# Exploring an antibody interface with an AlpA family phage regulatory protein

The target was an AlpA family phage regulatory protein from Aeromonas: MNQKATRSTYIKGAERLHADPHATADVKPSSPAARSYHFLLIREVLALIPVSKTTWYDGIRKGIYPKGYSLGGRSVAWRSCDIEDLMQKLVGGM

The starting antibody Fv, numbered sequentially along each chain, was: VH: EVQLVQSGAEVKKPGASVKVSCKASGYTFTDSAIHWVRQAPGQGLEWIGGIYPAFSMEFYRRKFQGRVTMTADTSTSTVYMELSSLRSEDTAVYYCARSLLGGLYFDYWGQGTLVTVSS VL: DVQVTQSPSSLSASVGDRVTITCRSSESLEFDPNENMLSWYLHKPGKAPQLLIYEASNRASGVPDRFSGSGSGTDFTLTISSLQPEDFATYYCQQDLRVPFTFGQGTKVEIK

Structure prediction before any mutation:
């Protein structure tokens, strides 16, 4: 089975998501019930936020873009709520 | 078997709104995005926007921003697209289509809903 | 926006013919090495579109192996090695590298 082609890479967020020491996260203090979210992979993020990978990671380092979370492996993902907030800012400037 | 079943044809007057439904079955509804694509008579396919039902995140093509609203009801595995301020140019067959997470290609499509806007 | 343009707009062919359709993108569709965000669809009037090829070269489930996709960067090709009666349709390419996910204008394949 081709995992990229036939399998969902959607990883449901949990209200009790554990922190991964390799992830860099700009996690706001919140209660577990403050917002629901699911994870998006870099491919989906950059389809919605149309910048290069280099620009994306540089923006994370500069605090412009939200930090990602490790998914218990080599994969890094972004919370859908953080991407939604960013899209709202970009719609305002688009 | 994956299926996307859409609501029936609509006839509307200019200035009205239309709401088309797309009911999904045969897979885990929350593992996908649902997109809307239309085809006006004699024209090609045009992507309108999409929604991730699991967390109600919508994204719209700029030309439809402000006139389109997409919503999802996970209890019925149904997505809705509402298009307001209809014009004759909005006459088209409207399709819903699925993408699984990790990809944004459309592997299953609904049967289409003809929306006719005429005075 | 990323534009994709198909060629030809239409063609006439007979059963058994080899058919090629090209799609050119205004920008590279490469996301990662060997990952080009270009899909091909078959569409017949009155029916839902059907996915044929995703990520430039991967056949969708249930698609016959007479359909193949190739290309990278900005230039892509759909090939039907031996046209069958059910293959007379309009074919669309689509980029899904970033929103808006744009389609080519279509290529109508007609019986001779």
């Amino acid at each position: 089975m081709n995992q990229k082609a036939t399998r969902s890479t959607y990883i449901k967020g949990a209200e009790r998501l554990h922190a991964d020491p390799h992830a860099t996260a700009d996690v706001k203090p919140s209660s577990p019930a403050a917002r629901s979210y699911h994870f998006l992979l870099i491919r989906e993020v950059l389809a919605l936020i149309p910048v290069s990978k280099t620009t994306w990671y540089d923006g994370i380092r500069k605090g412009i873009y939200p930090k990602g979370y490790s998914l218990g492996g080599r994969s890094v993902a972004w919370r859908s709520c953080d991407i939604e907030d960013l899209m709202q800012k970009l719609v305002g400037g688009m | 078997e994956v299926q996307l079943v859409q609501s029936g044809a609509e006839v509307k007057k200019p200035g009205a709104s239309v709401k088309v439904s797309c009911k999904a079955s045969g897979y885990t509804f929350t593992d996908s995005a649902i997109h809307w694509v239309r085809q006006a008579p004699g024209q090609g396919l045009e992507w309108i926007g999409g929604i991730y039902p699991a967390f109600s995140m919508e994204f719209y093509r700029r030309k439809f921003q402000g006139r389109v609203t997409m919503t999802a009801d996970t209890s019925t595995s149904t997505v809705y697209m509402e298009l307001s301020s209809l014009r004759s140019e909005d006459t088209a067959v409207y399709y819903c289509a699925r993408s699984l997470l990790g990809g944004l290609y459309f592997d299953y499509w609904g049967q289409g809903t003809l929306v006719t806007v005429s005075s | 926006d990323v534009q994709v343009t198909q060629s030809p707009s239409s063609l006439s062919a007979s059963v058994g013919d080899r058919v090629t359709i090209t799609c050119r993108s205004s920008e590279s569709l490469e996301f990662d090495p060997n990952e080009n965000m270009l899909s091909w669809y078959l569409h017949k009037p009155g029916k839902a579109p059907q996915l044929l090829i995703y990520e430039a070269s991967n056949r969708a489930s249930g698609v016959p192996d007479r359909f193949s996709g190739s290309g990278s960067g900005t230039d892509f090709t759909l090939t039907i090695s031996s046209l069958q009666p059910e293959d007379f349709a309009t074919y669309y390419c689509q980029q899904d590298l970033r929103v808006p996910f744009t389609f080519g204008q279509g290529t109508k394949v007609e019986i001779k």

All structures and binding outcomes here were predicted by computer rather than measured.

## Mutant 1: light F101H

Light Phe101, in CDR-L3, rested against target Ala47. Put simply, F101H was predicted to leave the antibody sticking about as tightly as before, and the starting design remained the current lead.

The histidine found no steady partner, and the pose shifted, rearranging contacts around target Arg43. Gains and losses may have cancelled out.

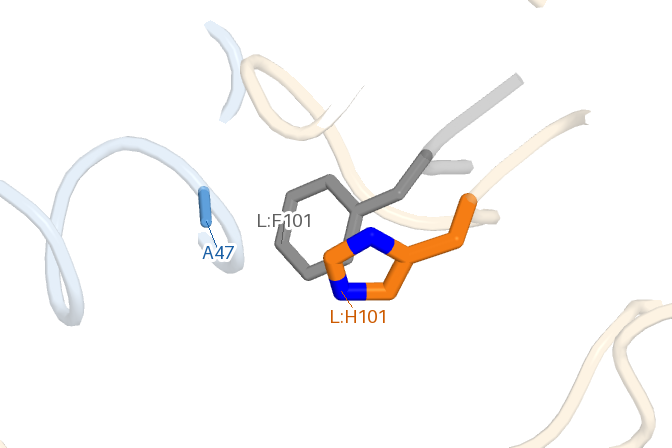
Light F101H beside target Ala47, with the old side chain in gray, the new one in orange and the target in blue. Only one of the repeated predictions is pictured each time, with dashes for its possible hydrogen bonds; the text follows the consensus of the predictions, so the two can differ.

## Mutant 2: heavy L100Y/light R98V

Heavy Leu100, in CDR-H3, grazed target Thr6, while light Arg98, in CDR-L3, lay against target Ala47 and Pro50. Introducing L100Y/R98V brought a decline in predicted binding, and the pair was dropped.

No reliable pose emerged, so the contacts could not show whether the bulkier tyrosine or the shorter valine was responsible.

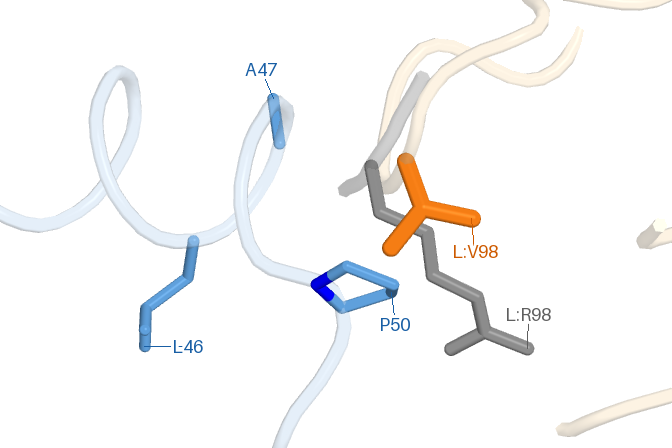
Light R98V with target Leu46, Ala47 and Pro50.

## Mutant 3: heavy F59H

Heavy Phe59, in CDR-H2, leaned on target Leu48. F59H was expected to lower affinity and was not kept.

The mutant's placement was uncertain, but a polar imidazole was plausibly a poorer partner for leucine than a greasy phenyl ring.

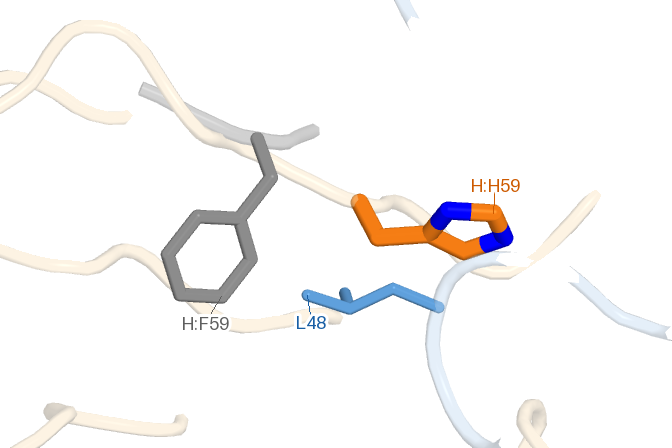
Heavy F59H with target Leu48.

## Mutant 4: heavy L101R/light V99I

Heavy Leu101, in CDR-H3, touched target Ser8. Light Val99, in CDR-L3, sat against target Leu48 and shared a backbone hydrogen bond with target Ala47. As a result of L101R/V99I, predicted affinity increased greatly, and this mutant became the current lead.

Heavy Arg101 hydrogen-bonded to the backbone of target Phe39 and formed a salt bridge with target Glu44, while light Ile99 kept the valine's contacts. In the shifted pose, heavy Phe55 and Met57 reached target Leu40, and the backbone of light Leu97 bonded to target Arg43. A long, positive side chain seemed well suited to the acid and backbone nearby, though neither change was tested alone.

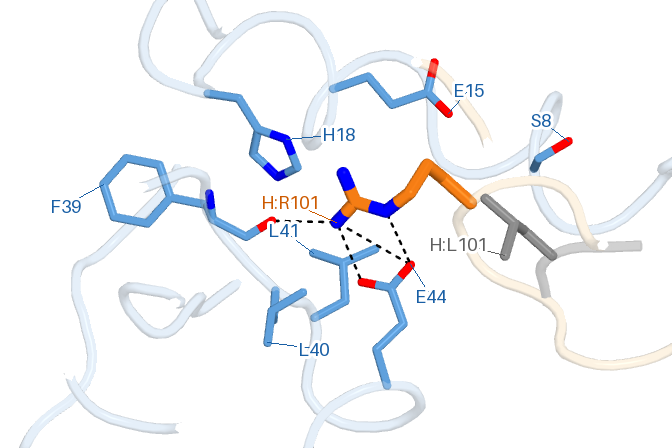
Heavy L101R with target Ser8, Phe39, Leu40 and Glu44.

## Mutant 5: heavy Y52H

Heavy Tyr52, in CDR-H2, only brushed target Glu44 in the current lead. Modelled binding with Y52H came out far worse, so the tyrosine stayed.

There was no trustworthy pose, and so light a contact did not explain so large a loss. In the starting design, however, this tyrosine had covered target Leu40 and hydrogen-bonded to Glu44, a span that histidine may have been too short to manage.

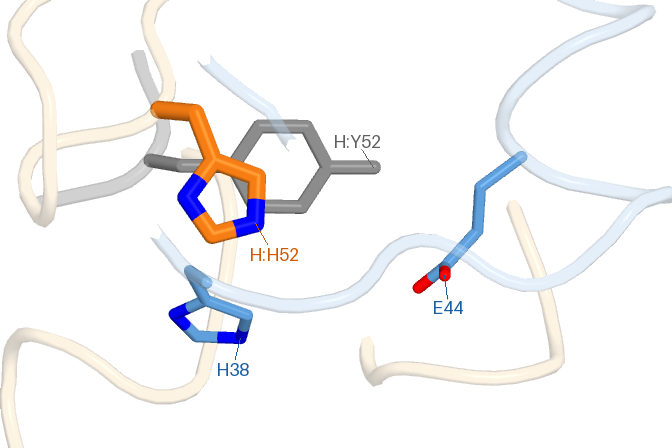
Heavy Y52H with target His38 and Glu44.

## Mutant 6: heavy Y52H/heavy R101L

Heavy Tyr52 skimmed target Glu44, while heavy Arg101 held that same acid and the backbone of target Phe39. With Y52H/R101L in place, the current lead was predicted to remain by far the better binder.

The complex could not be modelled with confidence. Restoring leucine did not rescue the histidine, and probably deprived target Glu44 of its charged partner as well.

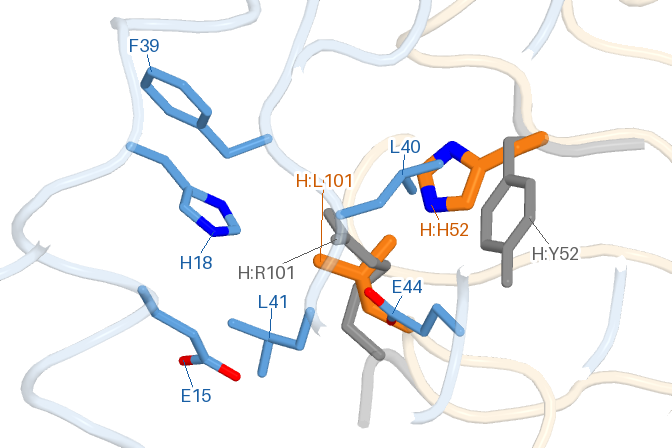
Heavy Y52H/R101L overlaid on the lead's pose, with target Phe39, Leu40 and Glu44.

## Mutant 7: light F31R/light F101I

Light Phe31, in CDR-L1, nestled among target Ile42, Arg43, Leu46 and Lys53, and light Phe101 met target Ala47. In short, F31R/F101I was predicted to make the antibody stick much less tightly, and it was discarded.

No dependable structure resulted. Arginine would have put a positive charge beside two hydrophobic and two positive target residues, a likely mismatch, although the isoleucine may also have contributed.

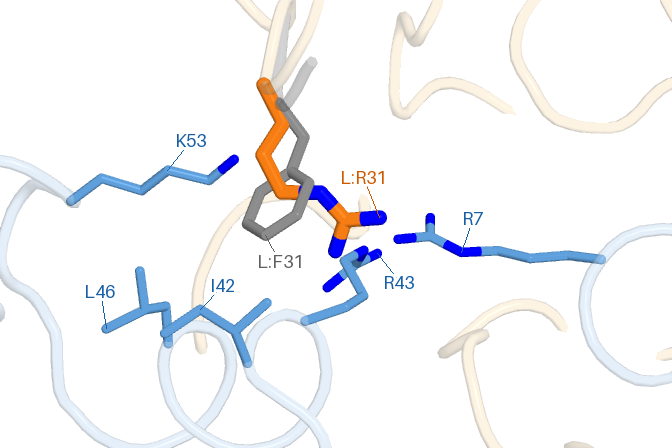
Light F31R overlaid on the lead's pose, with target Ile42, Arg43, Leu46 and Lys53.

## Mutant 8: heavy L100V/light S61L

Heavy Leu100 now had no consistent target contact, and light Ser61, in CDR-L2, just reached target Asn2. Introducing L100V/S61L gave a drop in computed binding, so neither change was kept.

Light Leu61 settled against target Gln3, heavy Val100 stayed out of contact, and the pose moved. These contacts did not account for the decline.

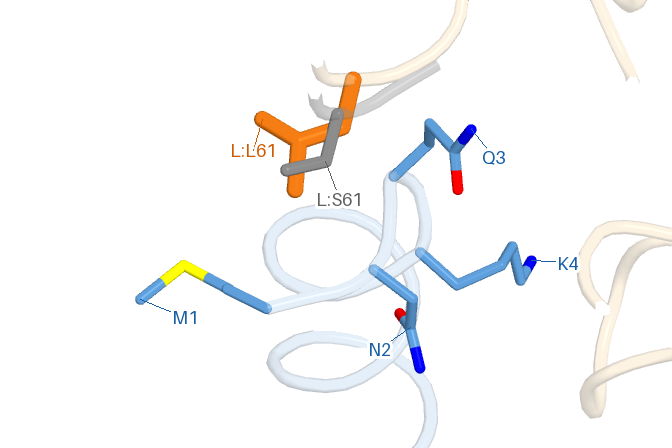
Light S61L with target Asn2 and Gln3.

## Mutant 9: heavy Y105S/light E55D

Heavy Tyr105, in CDR-H3, grazed target Lys4, while light Glu55, in CDR-L2, had no regular partner on the target. Y105S/E55D was expected to reduce affinity, and the current lead stood.

In the altered pose, heavy Ser105 made no lasting contact, light Asp55 brushed target Asn2, and heavy Leu104 met target Arg43. Removing the large ring may have cost CDR-H3 some internal support, but the contacts offered no clear cause.

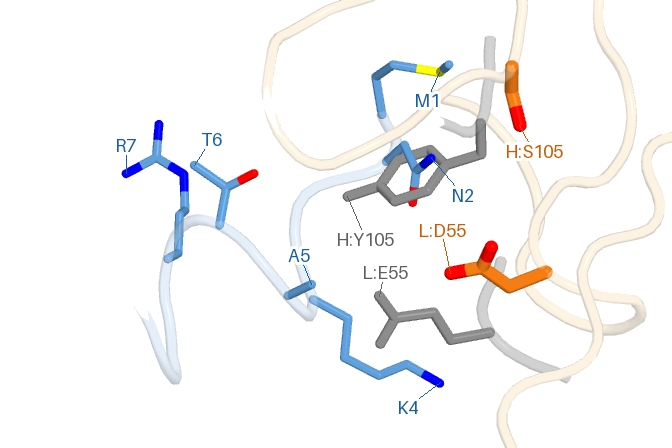
Heavy Y105S/light E55D with target Asn2, Lys4 and their neighbors.

## Mutant 10: heavy R101H/heavy D107K

Heavy Arg101 engaged target Phe39 and Glu44, whereas heavy Asp107, further along CDR-H3, made no steady contact. With R101H/D107K, predicted affinity decreased sharply, and the pair was rejected.

Heavy His101 lost both of the arginine's interactions. As the pose shifted, heavy Phe55 and Met57 left target Leu40, although heavy Tyr52 regained target Leu40 and Glu44. Histidine, shorter and mostly neutral, probably could not stand in for arginine, and the charge reversal at heavy 107 may also have disturbed the loop.

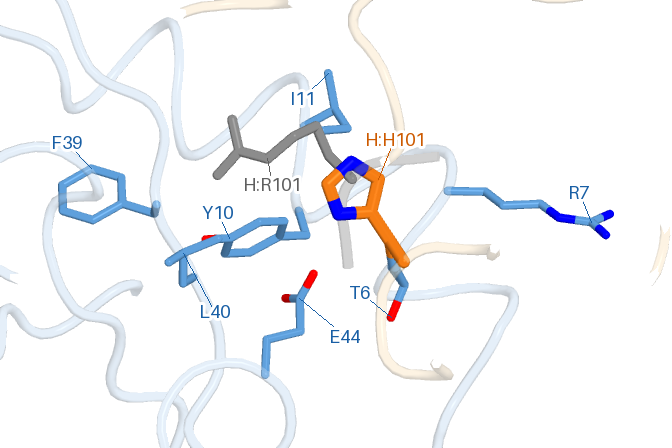
Heavy R101H with target Phe39, Leu40 and Glu44.

## Mutant 11: heavy F55T

Heavy Phe55, in CDR-H2, lay across target His38, Leu40 and Ser80. Modelled binding with F55T came out better, making this mutant the current lead.

Heavy Thr55 tucked against target Tyr37 and His38 and hydrogen-bonded to the latter. The pose adjusted so that heavy Tyr52 pressed on target His38 and Leu40 and bonded to Glu44, while heavy Met57 lost target Met87. The small hydroxyl-bearing side chain seemingly offered this target loop a polar partner and left the tyrosine room to settle.

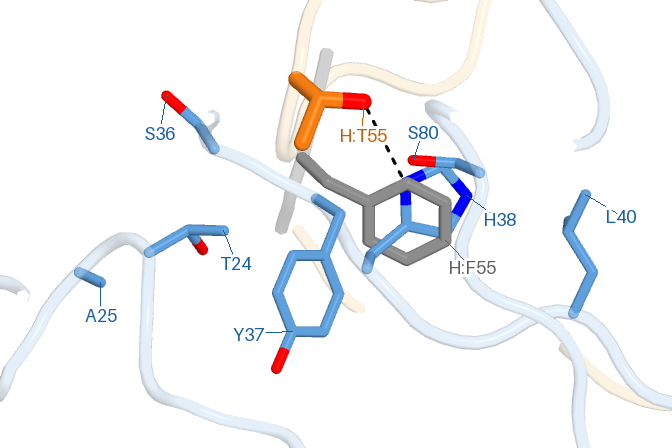
Heavy F55T with target Tyr37, His38, Leu40 and Ser80.

## Mutant 12: light D32V/light R98I

Light Asp32, in CDR-L1, formed a salt bridge with target Lys53, and light Arg98 covered target Ala47 and Pro50. Had D32V/R98I been adopted, predicted binding would have fallen far below that of the current lead.

Light Val32 hardly reached target Lys53, and light Phe31 lost that lysine too. Light Ile98 retained only target Pro50. Removing the lysine's charge partner was a likely cost, though the two changes were not separated here.

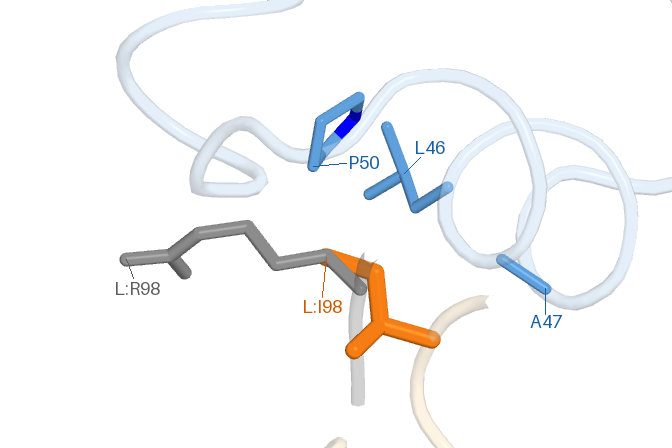
Light R98I with target Leu46, Ala47 and Pro50.

## Mutant 13: light R98I

This time light Arg98, lying along target Ala47 and Pro50, was changed alone. Simply put, R98I was predicted to loosen the antibody's grip, and arginine was retained.

The isoleucine again touched only target Pro50, and the pose shifted. The loss was smaller than in mutant 12, suggesting that light D32V had carried a penalty of its own.

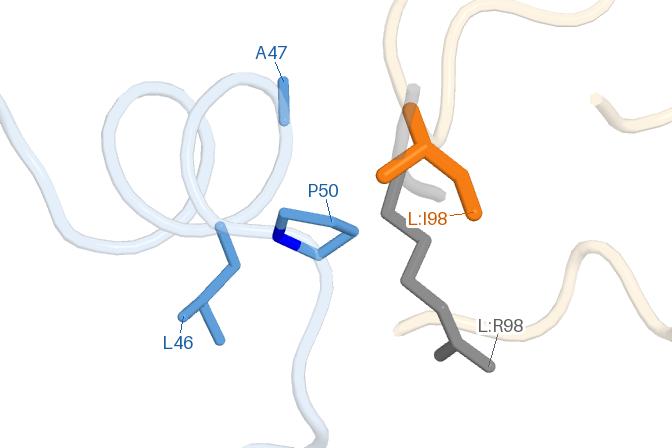
Light R98I beside target Leu46, Ala47 and Pro50.

## Mutant 14: light R98V

The same light Arg98, next to target Ala47 and Pro50, became valine. Introducing R98V produced no real shift in predicted binding, and the current lead was unchanged.

Valine also kept only target Pro50, so losing Ala47 could not by itself explain the isoleucine result. Perhaps the smaller branch fitted without moving the antibody. This also cast suspicion on heavy L100Y in mutant 2, although that was built on a different lead.

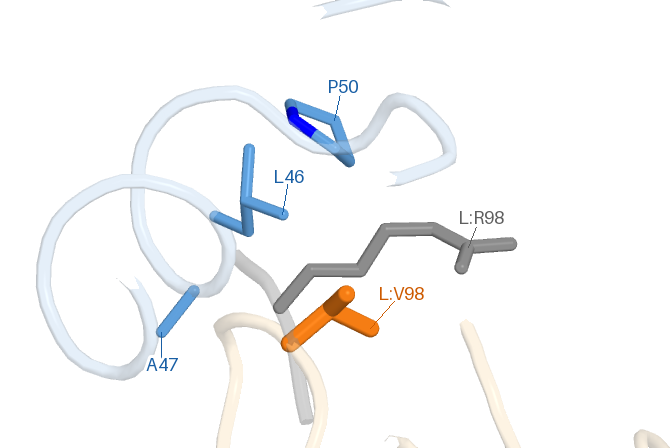
Light R98V beside target Leu46, Ala47 and Pro50.

## Mutant 15: heavy Y52N/heavy M57N

Heavy Tyr52 rested on target His38 and Leu40 and bonded to Glu44. Its CDR-H2 neighbor Met57 stretched across target His38, Leu40, Ser80, Ile83 and Glu84. Y52N/M57N was expected to lower affinity severely and was set aside.

No convincing pose was found. Two short, polar asparagines probably could not cover the partly hydrophobic surface that the ring and the flexible methionine had shared.

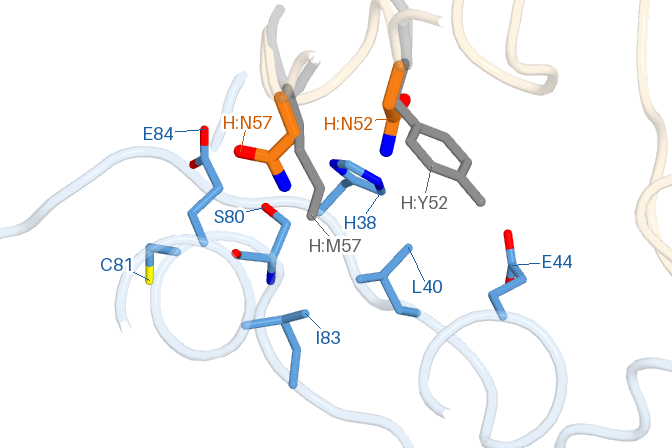
Heavy Y52N/M57N overlaid on the lead's pose, with target His38, Leu40, Glu44 and Ile83.

## Mutant 16: heavy G102E/heavy L104Y

In CDR-H3, heavy Gly102 lightly touched target Ala5, Leu41, Arg43 and Glu44, and heavy Leu104 skimmed target Arg43, Glu44 and Ala47. As a result of G102E/L104Y, computed affinity fell steeply, and both changes were dropped.

The binding pose was unresolved. Both changes added bulk close to the target's helix, and the new glutamate may also have been repelled by target Glu44.

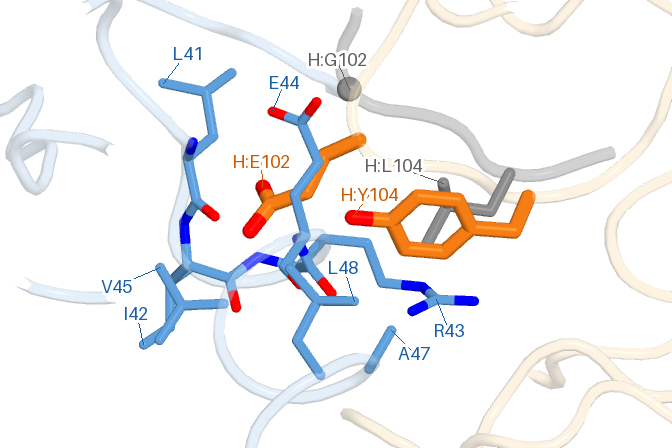
Heavy G102E/L104Y overlaid on the lead's pose, with target Leu41, Arg43, Glu44 and Ala47.

## Mutant 17: heavy G103K/light I99V

Heavy Gly103, in CDR-H3, had no steady target contact. Light Ile99 touched target Leu48 and bonded backbone to backbone with target Ala47. Modelled binding with G103K/I99V surpassed that of the current lead, and both changes were carried forward.

Heavy Lys103 found no stable partner either, while light Val99 kept the hydrogen bond but no longer leaned on target Leu48. The pose shifted, and heavy Met57 lost target Ser80. The contacts did not explain the gain, and neither change could be credited alone.

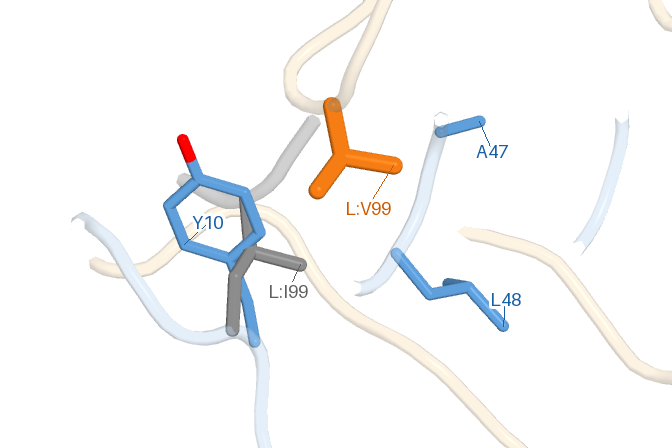
Light I99V with target Ala47 and Leu48.

## The resulting design

Mutant 17 was the best overall, with predicted binding far better than the start and a confidently modelled interface. It carried heavy F55T/L101R/G103K, with the light chain back at its starting sequence.

Its sequence was: VH: EVQLVQSGAEVKKPGASVKVSCKASGYTFTDSAIHWVRQAPGQGLEWIGGIYPATSMEFYRRKFQGRVTMTADTSTSTVYMELSSLRSEDTAVYYCARSLRGKLYFDYWGQGTLVTVSS VL: DVQVTQSPSSLSASVGDRVTITCRSSESLEFDPNENMLSWYLHKPGKAPQLLIYEASNRASGVPDRFSGSGSGTDFTLTISSLQPEDFATYYCQQDLRVPFTFGQGTKVEIK

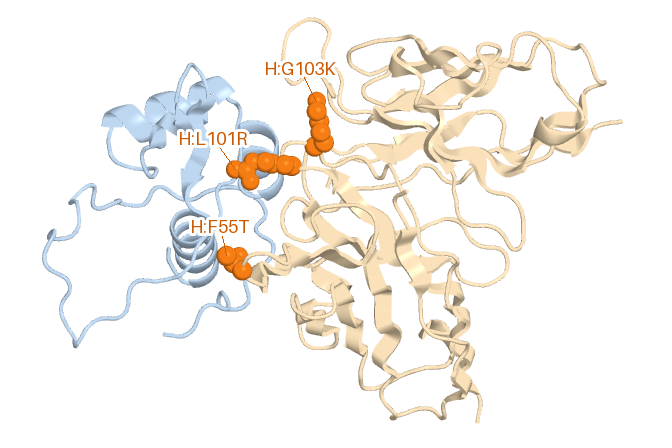
The whole final complex, with the target in pale blue, the antibody in pale orange and the side chains that differ from the start as orange spheres.

## What this target wants from a binder

On the heavy chain, the predictions favored a mix of packing and hydrogen bonding around target His38, Leu40 and Glu44. That meant tyrosine at 52, a small polar threonine at 55 and a flexible, hydrophobic methionine at 57, with phenylalanine at 59 for target Leu48. The best designs had arginine at heavy 101, whose bond to the target Phe39 backbone persisted in the final model even though its salt bridge did not. Heavy Gly102 offered target Glu44 a backbone hydrogen bond, while the role of heavy Lys103 remained unexplained.

On the light chain, they favored an aromatic ring at 31 against target Ile42 and Leu46, and an acid at 32 for target Lys53. Light Asp96 paired with target Arg43 but was never varied. Light 99 held target Ala47 through its backbone as either valine or isoleucine, and light 98 accepted arginine or valine better than isoleucine.

The predictions disfavored histidine at heavy 52 or 59. Evidence from paired changes also argued against shortening heavy Arg101, putting asparagines at heavy 52 and 57, crowding heavy 102 and 104, placing a positive charge at light 31, or removing the acid at light 32.